Interface edits to an antibody Fv against a Streptomyces recombinase family protein

Target, a Streptomyces recombinase family protein (possibly a single domain): MLRRAQLETVLRGVAGEKRVALYVLVGFRQDAAPRLASAQALATRRGWTVADRTFDVTGPTDPATRPQLARLLAAARRGEIHGILAASRVDISDNDREYEAMLEQIRTLGAGLALAREENVL

Starting Fv: VH: QVQLQQSGAELVKPGASVKLSCTPSGFTSTFIFIQWVKQRPEQGLEWIGRIHLKYEYSKYDPKFQGKATITADTSSNTAYLQLSSLTSEDTAVYYCASGGLIPELSLAMEYWGQGTTVTVSS VL: DIEMTQSPSSLGVSVGEKVTMSCKSSQNLYSGDPDYTMLAWYQQKPGQSPKLLIYWASTRASGVPDRFTGTGSGTDFTLTISSVKAEDLAVYYCQQALGDLLTFGAGTKLELK

Here is the predicted structure of the unmutated complex.
Amino acid sequence: MLRRAQLETVLRGVAGEKRVALYVLVGFRQDAAPRLASAQALATRRGWTVADRTFDVTGPTDPATRPQLARLLAAARRGEIHGILAASRVDISDNDREYEAMLEQIRTLGAGLALAREENVL
Amino acid sequence: QVQLQQSGAELVKPGASVKLSCTPSGFTSTFIFIQWVKQRPEQGLEWIGRIHLKYEYSKYDPKFQGKATITADTSSNTAYLQLSSLTSEDTAVYYCASGGLIPELSLAMEYWGQGTTVTVSS
Amino acid sequence: DIEMTQSPSSLGVSVGEKVTMSCKSSQNLYSGDPDYTMLAWYQQKPGQSPKLLIYWASTRASGVPDRFTGTGSGTDFTLTISSVKAEDLAVYYCQQALGDLLTFGAGTKLELK
């Protein structure tokens, strides 16, 4: 099963309200709203409930070290969200090893990741 | 009691290489990263780099590119620091360090090894 | 690289005094949430490994006495010891973790007058 299809599989197993959080990475003094709107649009189209919206301004650091993403992973561990929606892959990482490590961490928590833009469109 | 156990002191000749080890002991905690720090005699702390223990990818301060190689053995949960082409500038105490889940997400180092002294002498 | 500047380089104190030391970064350490400012403080006594005191600029690490307080935001940070004890004589380092490449300040040495 392809990793980007994981969220659909996770949400199929959820009875009732399907809860997701929106997450983007922005640069210092950049406005997160346009990128969050992209993720919101996907959630709206799919009928998923947006339980949280957040962003980091760390720059393109290892996603395992980012405080707001970490807070969402903790929420996923507690079962408060079933998935994380980003605008594109660069919100997570353009480094393949970092990206794969984060995808597996999300999967291990019983959650999924979805992108408003496909992984191969940067 | 959680500790990071480091290998013993090294006395080496210029031009040689040395490989230092760092192993968690006591109660198991989940360390995401092992980080390495250099301290020359009577001087401050210099960050060398870190390794993600599970996925075994490293990041280095550019000053240590080509000098330091950080590796891990996931089966023994041990990290290694290899220093090559040793000179007198490499004479220092080398610490490994890591945090618990929350300090790791801040990249703060709550747990420190005892340090390994490397002495490079002609 | 994010440069970290500590001042003063050394500071003479008497037991019981309140002391304050400064750490400045070349870049804002705001991560997107003021509660998660990416700055840590360490204490290192002679012959010992460093010990974490403060992370996220103001959160005390486990077991750190209340007399240690981290404050500041943006680029300017302060470590305060409200009433110095003899056991607090050490070198204090700040460290930024906003970038992927961590950096330490040069340290502030606290010694008896």
């Amino acid at each position: 099963m392809l990793r980007r299809a994981q969220l659909e599989t996770v949400l199929r197993g959820v009875a009732g309200e399907k809860r997701v959080a929106l997450y983007v990475l922005v640069g210092f003094r950049q406005d997160a709203a346009p990128r969050l709107a992209s993720a919101q649009a996907l959630a709206t189209r799919r009928g998923w409930t947006v339980a949280d919206r957040t962003f980091d301004v760390t720059g393109p650091t290892d996603p395992a070290t980012r405080p707001q993403l970490a807070r969402l992973l903790a929420a996923a561990r507690r079962g408060e969200i079933h998935g994380i929606l980003a605008a594109s892959r660069v919100d997570i990482s353009d480094n393949d090893r970092e990206y794969e490590a984060m995808l597996e961490q999300i999967r291990t928590l019983g959650a999924g990741l979805a992108l408003a833009r496909e992984e191969n469109v940067l | 009691q959680v500790q990071l156990q480091q290998s013993g002191a090294e006395l080496v000749k210029p031009g040689a290489s040395v490989k230092l080890s760092c192993t968690p002991s006591g109660f198991t905690s989940t360390f995401i990263f092992i980080q390495w720090v250099k301290q020359r005699p009577e001087q401050g702390l210099e960050w060398i780099g870190r390794i993600h223990l599970k996925y075994e990818y490293s990041k280095y301060d550019p000053k240590f590119q080509g000098k330091a190689t950080i590796t891990a053995d996931t089966s023994s949960n041990t990290a290694y620091l290899q220093l090559s082409s040793l000179t007198s500038e490499d004479t220092a105490v080398y610490y490994c360090a890591s945090g618990g889940l929350i300090p790791e997400l801040s990249l703060a180092m709550e747990y420190w090894g005892q340090g390994t002294t490397v002495t490079v002498s002609s | 690289d994010i440069e970290m500047t500590q001042s003063p380089s050394s500071l003479g104190v008497s037991v019981g005094e309140k002391v304050t030391m400064s750490c400045k970064s070349s870049q804002n350490l705001y991560s997107g949430d003021p509660d998660y400012t990416m700055l840590a403080w360490y204490q290192q006594k002679p012959g010992q490994s460093p010990k974490l005191l403060i992370y996220w600029a103001s959160t005390r690490a486990s077991g750190v006495p209340d007399r240690f307080t981290g404050t500041g935001s943006g680029t300017d940070f302060t470590l305060t010891i409200s009433s110095v004890k003899a056991e607090d004589l050490a070198v204090y380092y700040c460290q930024q973790a906003l970038g992927d490449l961590l950096t330490f300040g040069a340290g502030t040495k606290l010694e008896l007058k």

The site was a largely helical surface. Target Ala64, Thr65, Pro67 and Ala70 offered small side chains for packing, while target Asp62, Arg97, Glu98 and Glu104 formed a charged region near Ala101. All structures and outcomes described here were computed, and none was measured. Numbering is sequential along each chain, and binder residues are labelled heavy-chain or light-chain.

The first variant combined heavy-chain p.Phe33Trp and p.Leu105Pro. The CDR-H1 phenylalanine had rested on target Ala64 and Thr65, and the CDR-H3 leucine on Ala70. With both edits in place, predicted binding fell sharply from that of the starting design, which remained the running best. No reliable pose emerged, so crowding by tryptophan or loop distortion by proline could only be conjectured.

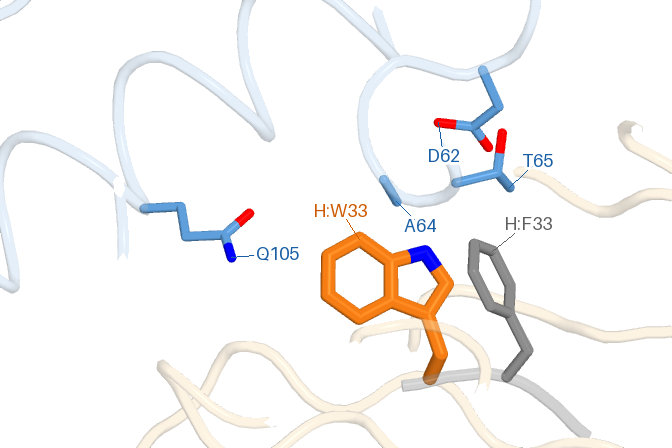
Heavy-chain p.Phe33Trp near target Ala64 and Thr65, with the old side chain gray, the new one orange and target residues blue. Only one of the repeated predictions is pictured each time, with dashes for its possible hydrogen bonds; the discussion ignores those that don't recur across predictions.

Heavy-chain p.Tyr57Lys was paired with heavy-chain p.Leu105Ile. The CDR-H2 tyrosine had hydrogen-bonded to target Asp62 and lain against Asp62, Arg97 and Glu98, while the leucine had touched Ala70. Binding was predicted to weaken relative to the running best. Lysine formed salt bridges with target Asp62 and Glu98, but heavy-chain Lys59 lost its bridge to the latter, and isoleucine made no lasting contact. Charge pairing may have been a poor substitute for aromatic packing, although neither edit was isolated.

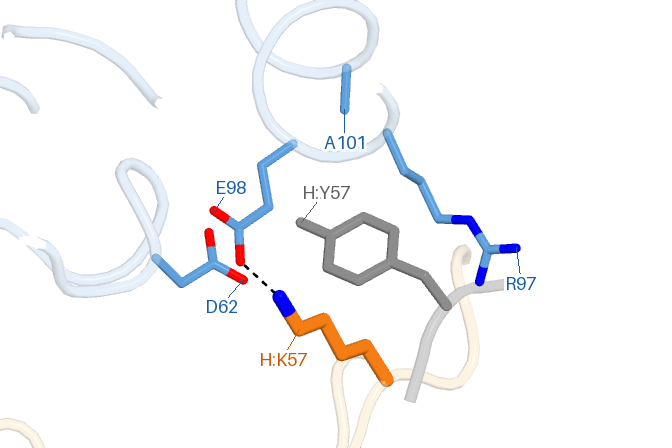
Heavy-chain p.Tyr57Lys with target Asp62, Arg97 and Glu98.

Heavy-chain p.Phe31Asn came with light-chain p.Ser31Asn. The CDR-H1 phenylalanine had lacked a stable contact, whereas the CDR-L1 serine had touched target Pro67 and shared a backbone hydrogen bond with Val57. Predicted binding moved upward, and this variant became the running best. Heavy-chain Asn31 hydrogen-bonded to the backbone of target Ala101 and rested on Glu104, and heavy-chain His52 and Lys54 also engaged that patch. Light-chain Asn31 hydrogen-bonded to target Asp56 and, through its backbone, Gln68. Small polar side chains plausibly seated the loops better, despite some contacts lost elsewhere, but the credit could not be divided.

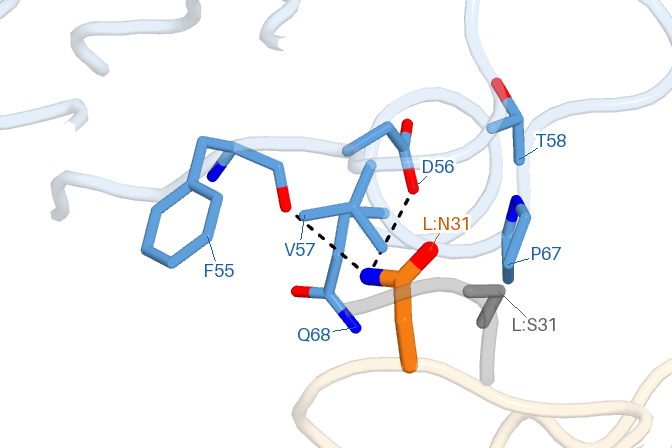
Light-chain p.Ser31Asn with target Asp56, Val57, Pro67 and Gln68.

Heavy-chain p.Tyr55Ser and p.Tyr57Arg replaced neighbouring CDR-H2 tyrosines. The first had covered target Glu100, Ala101 and Glu104, hydrogen-bonding to Glu104, and the second had engaged Asp62, Arg97 and Glu98. In this variant, the binder's modelled hold on the target was far weaker. The complex could not be placed with confidence, perhaps because the rings had supplied much of the packing surface.

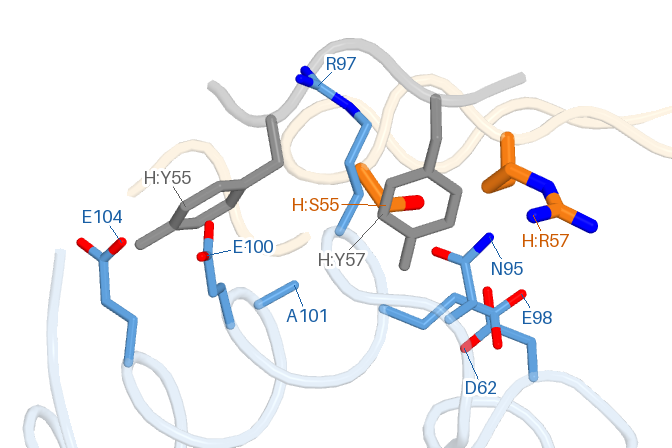
Heavy-chain p.Tyr55Ser and p.Tyr57Arg with target Asp62, Arg97, Glu98 and Glu104.

Heavy-chain p.Phe33Tyr accompanied light-chain p.Asn31Ile. The phenylalanine had touched target Ala64, and the asparagine Asp56, Pro67 and Gln68. The pair appeared inconsequential for predicted binding and was not retained. Tyrosine preserved the packing on target Ala64. Isoleucine gave up target Asp56 and Pro67 for Val57 and kept the backbone bond to Gln68. Both positions seemed to tolerate these changes, although gains elsewhere, including a salt bridge from heavy-chain Lys59 to target Glu98, may have offset a loss.

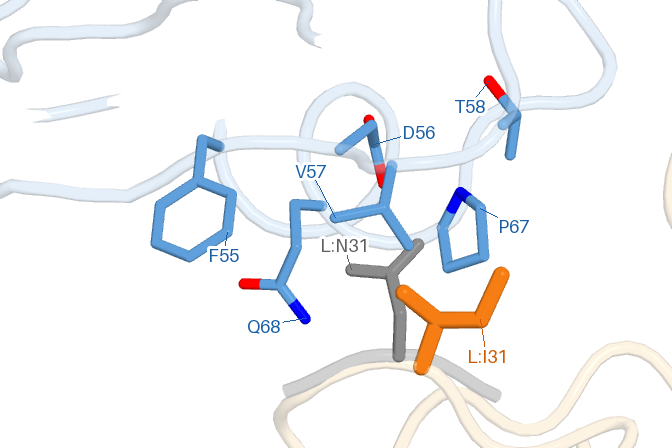
Light-chain p.Asn31Ile with target Asp56, Val57 and Gln68.

Heavy-chain p.Asn31Lys and p.Tyr55Leu altered residues that had both contacted target Ala101 and Glu104. Taken together, the edits appeared to disfavor predicted binding strongly. There was no dependable pose to inspect. Lysine may have been too long to reproduce the asparagine's bond to the target backbone, and leucine lacked both ring and hydroxyl.

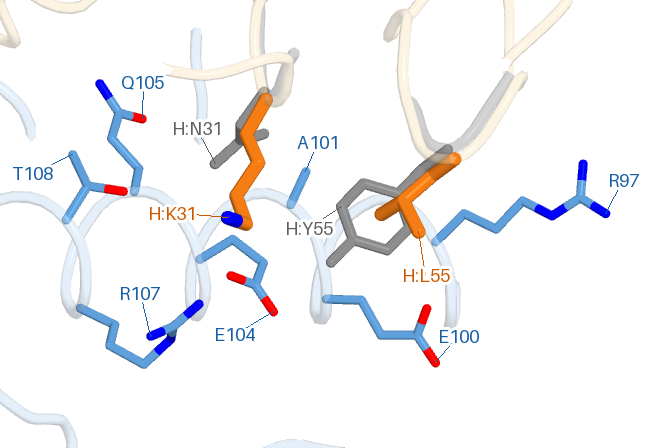
Heavy-chain p.Asn31Lys and p.Tyr55Leu with target Glu100, Ala101 and Glu104.

Heavy-chain p.Asn31Tyr and p.Tyr55Asp changed the same partners of target Ala101 and Glu104. With these in place, computed binding fell steeply, and the pose was again uncertain. Target Glu100 and Glu104 could have repelled the aspartate, while tyrosine returned bulk to the asparagine's position.

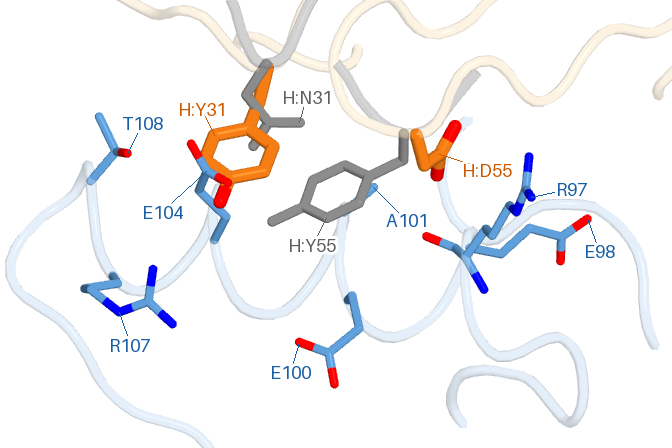
Heavy-chain p.Asn31Tyr and p.Tyr55Asp, overlaid on the earlier pose, with target Glu100, Ala101 and Glu104.

Heavy-chain p.Asn31Ile was combined with heavy-chain p.Glu104Arg. The asparagine had bonded to target Ala101, and the CDR-H3 glutamate had touched target Ala74 and formed a salt bridge with Arg77. Binding was predicted to weaken greatly relative to the running best. The pose shifted, isoleucine found no steady partner, and heavy-chain His52 and Lys54 lost their contacts. The new arginine lay against target Pro67 and Arg71, bringing like charges together. Both the charge reversal and the missing hydrogen bond could have contributed.

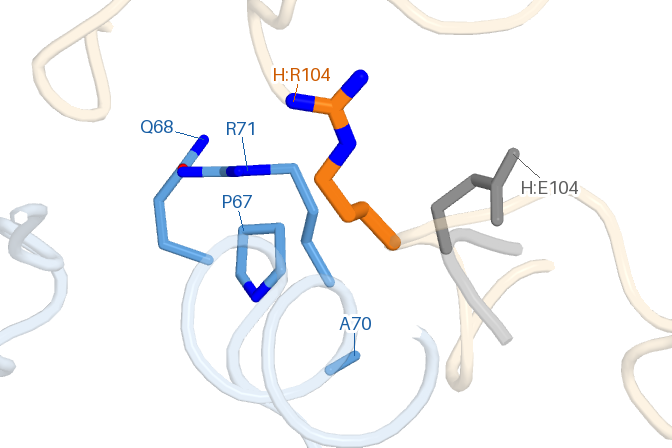
Heavy-chain p.Glu104Arg with target Pro67 and Arg71, the earlier binder overlaid on the variant's pose.

Heavy-chain p.Glu56Arg came with light-chain p.Met38Phe. The CDR-H2 glutamate had hydrogen-bonded through its backbone to target Arg97, and the CDR-L1 methionine had rested on Pro67. The predicted direction of binding was upward, and both edits entered the running best. Arginine kept the backbone bond, while phenylalanine had no persistent target contact. Elsewhere, heavy-chain Ile102 reached target Arg77, and light-chain Tyr36 and Trp56 reached target Pro67 and Ala70, respectively, although light-chain Asn31 lost its hydrogen bonds. The edited residues' own contacts did not explain the gain, which may have come from repositioned loops.

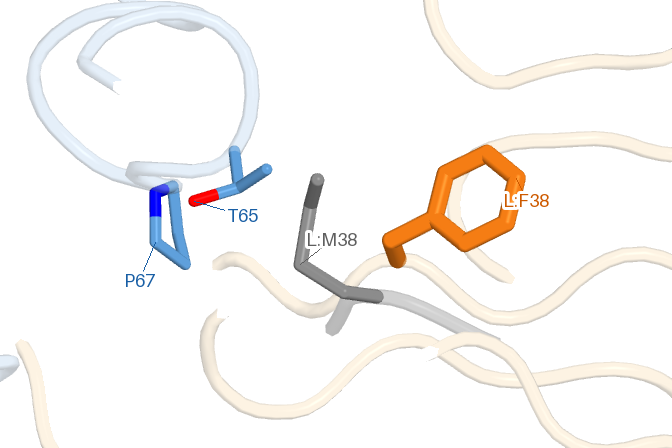
Light-chain p.Met38Phe with target Thr65 and Pro67.

Heavy-chain p.Tyr57Arg was paired with light-chain p.Gly32Leu. The tyrosine had engaged target Asp62, Arg97 and Glu98, whereas the CDR-L1 glycine had made no regular contact. In this variant, the expected hold on the target was much weaker, and no trustworthy pose was obtained. This fitted the earlier replacements of that tyrosine by basic residues, though losing a flexible glycine might also have strained CDR-L1.

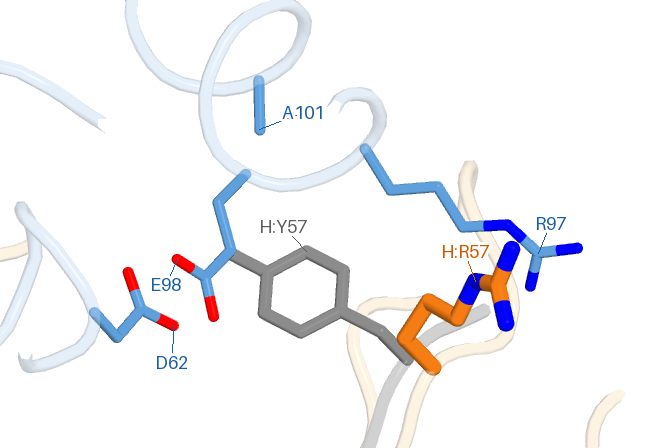
Heavy-chain p.Tyr57Arg, overlaid on the earlier pose, with target Asp62, Arg97 and Glu98.

Heavy-chain p.Tyr55Phe and p.Pro103Ile replaced the tyrosine bonded to target Glu104 and a CDR-H3 proline lying on target Leu73 and Leu109. The pair appeared detrimental to predicted binding. Phenylalanine retained the ring packing but lost the hydrogen bond to target Glu104 and the backbone bond to Arg97. Isoleucine kept the proline's contacts and added target Arg77 and Gln105, while heavy-chain Ile102 left Arg77. The hydroxyl, the proline's rigidity or both probably mattered more than the added packing.

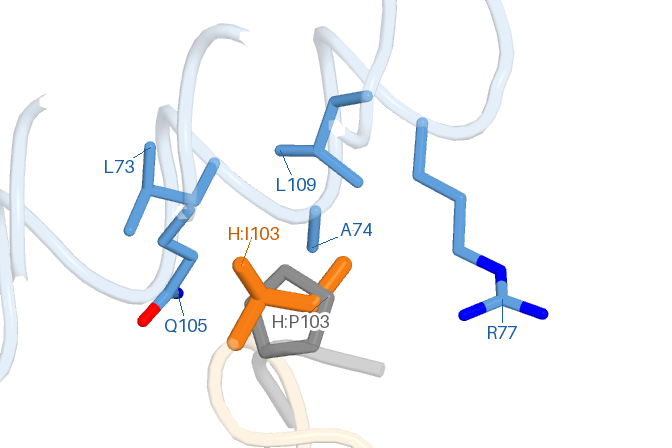
Heavy-chain p.Pro103Ile with target Leu73, Arg77, Gln105 and Leu109.

Heavy-chain p.Lys54Gly and p.Tyr55Asp changed CDR-H2 residues that had met target Glu104 through a salt bridge and a hydrogen bond, respectively. Together they appeared to disfavor computed binding heavily. The pose was unresolved, but removing a positive charge and adding a negative one likely suited this acidic patch poorly.

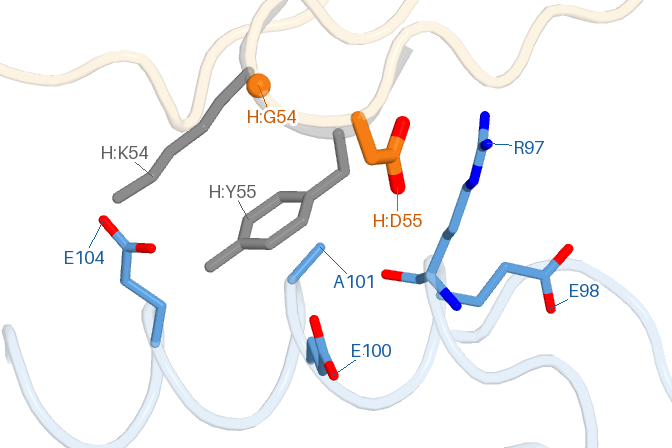
Heavy-chain p.Lys54Gly and p.Tyr55Asp, overlaid on the earlier pose, with target Glu100 and Glu104.

Heavy-chain p.Asn31Val and p.Lys59Phe replaced the asparagine bonded to target Ala101 and a CDR-H2 lysine that had only grazed Glu98. With both in place, predicted binding dropped sharply, leaving no credible pose. Valine's inability to form a side-chain hydrogen bond was one possible cause, and the loss of positive charge near target Glu98 another.

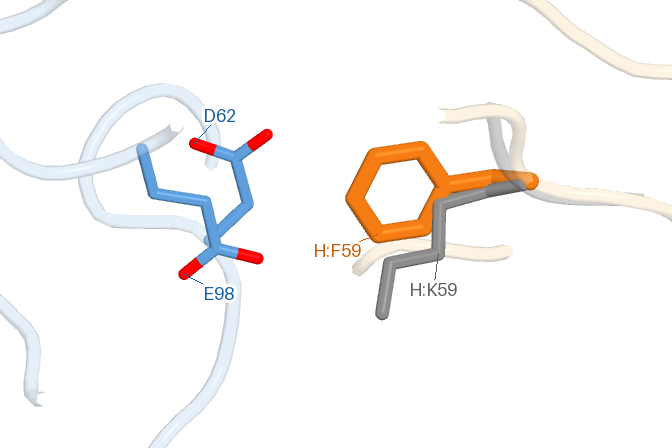
Heavy-chain p.Lys59Phe, overlaid on the earlier pose, with target Asp62 and Glu98.

Heavy-chain p.Lys59Tyr and p.Leu107Arg changed that lysine near target Glu98 and a CDR-H3 leucine resting on Thr65. Modelled binding was greatly weakened relative to the running best. Tyrosine touched target Asp62 and hydrogen-bonded to Glu98, and arginine still met Thr65. However, contacts from heavy-chain Ile102 and light-chain Tyr36 and Trp56 to target Arg77, Pro67 and Ala70 disappeared, suggesting that the larger side chains disturbed packing further away.

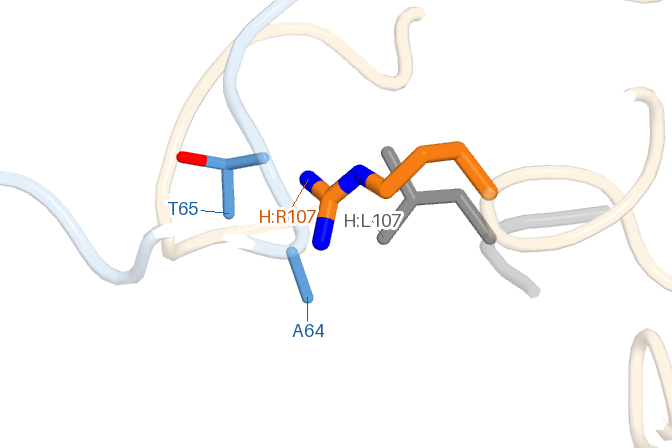
Heavy-chain p.Leu107Arg with target Ala64 and Thr65.

Heavy-chain p.Asn31Val was combined with light-chain p.Asn31Leu. The heavy-chain asparagine had engaged target Ala101 and Glu104, while the light-chain one had merely brushed Val57. Predicted binding moved steeply downward. The binder adopted a different pose, with leucine on target Pro60 and valine lacking a stable partner. Every variant that removed heavy-chain Asn31 had now fared far worse, implicating its hydrogen bond, although each carried a second edit.

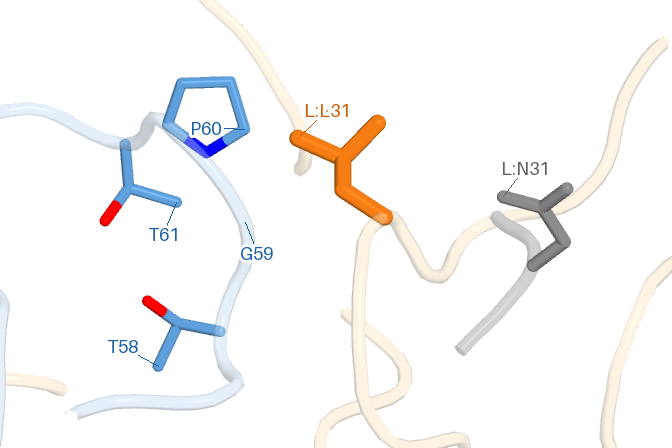
Light-chain p.Asn31Leu with target Thr58, Pro60 and Thr61, the earlier binder overlaid on the variant's pose.

The overall best design carried heavy-chain p.Phe31Asn and p.Glu56Arg with light-chain p.Ser31Asn and p.Met38Phe. It was predicted to bind far better than the start, through a confidently modelled interface.

Final Fv: VH: QVQLQQSGAELVKPGASVKLSCTPSGFTSTNIFIQWVKQRPEQGLEWIGRIHLKYRYSKYDPKFQGKATITADTSSNTAYLQLSSLTSEDTAVYYCASGGLIPELSLAMEYWGQGTTVTVSS VL: DIEMTQSPSSLGVSVGEKVTMSCKSSQNLYNGDPDYTFLAWYQQKPGQSPKLLIYWASTRASGVPDRFTGTGSGTDFTLTISSVKAEDLAVYYCQQALGDLLTFGAGTKLELK

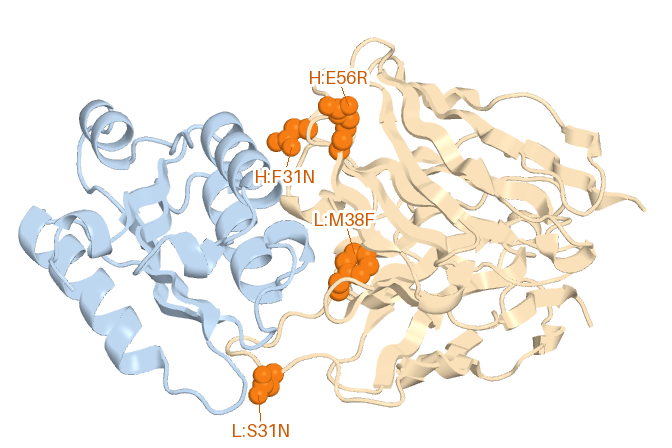
The whole final complex, with the target pale blue, the binder pale orange and side chains that differ from the start as orange spheres.

The predictions favored a small hydrogen-bond donor at heavy-chain position 31, facing the backbone of target Ala101, and tyrosines at heavy-chain positions 55 and 57, combining ring packing with hydrogen bonds to target Glu104 and Asp62. They also favored complementary charges, with heavy-chain Lys54 beside target Glu104 and heavy-chain Glu104 beside target Arg77 and Arg78. Heavy-chain Phe33, Ile102, Pro103 and Leu107 supplied nonpolar packing, and light-chain Tyr30, Tyr36 and Trp56 placed aromatic rings around target Pro67. Subject to the edits having come in pairs, the predictions argued against bulky or nonpolar residues at heavy-chain position 31, replacing heavy-chain Tyr55 or Tyr57, introducing arginine at heavy-chain position 104 or 107, and gaining a local contact at the expense of packing elsewhere.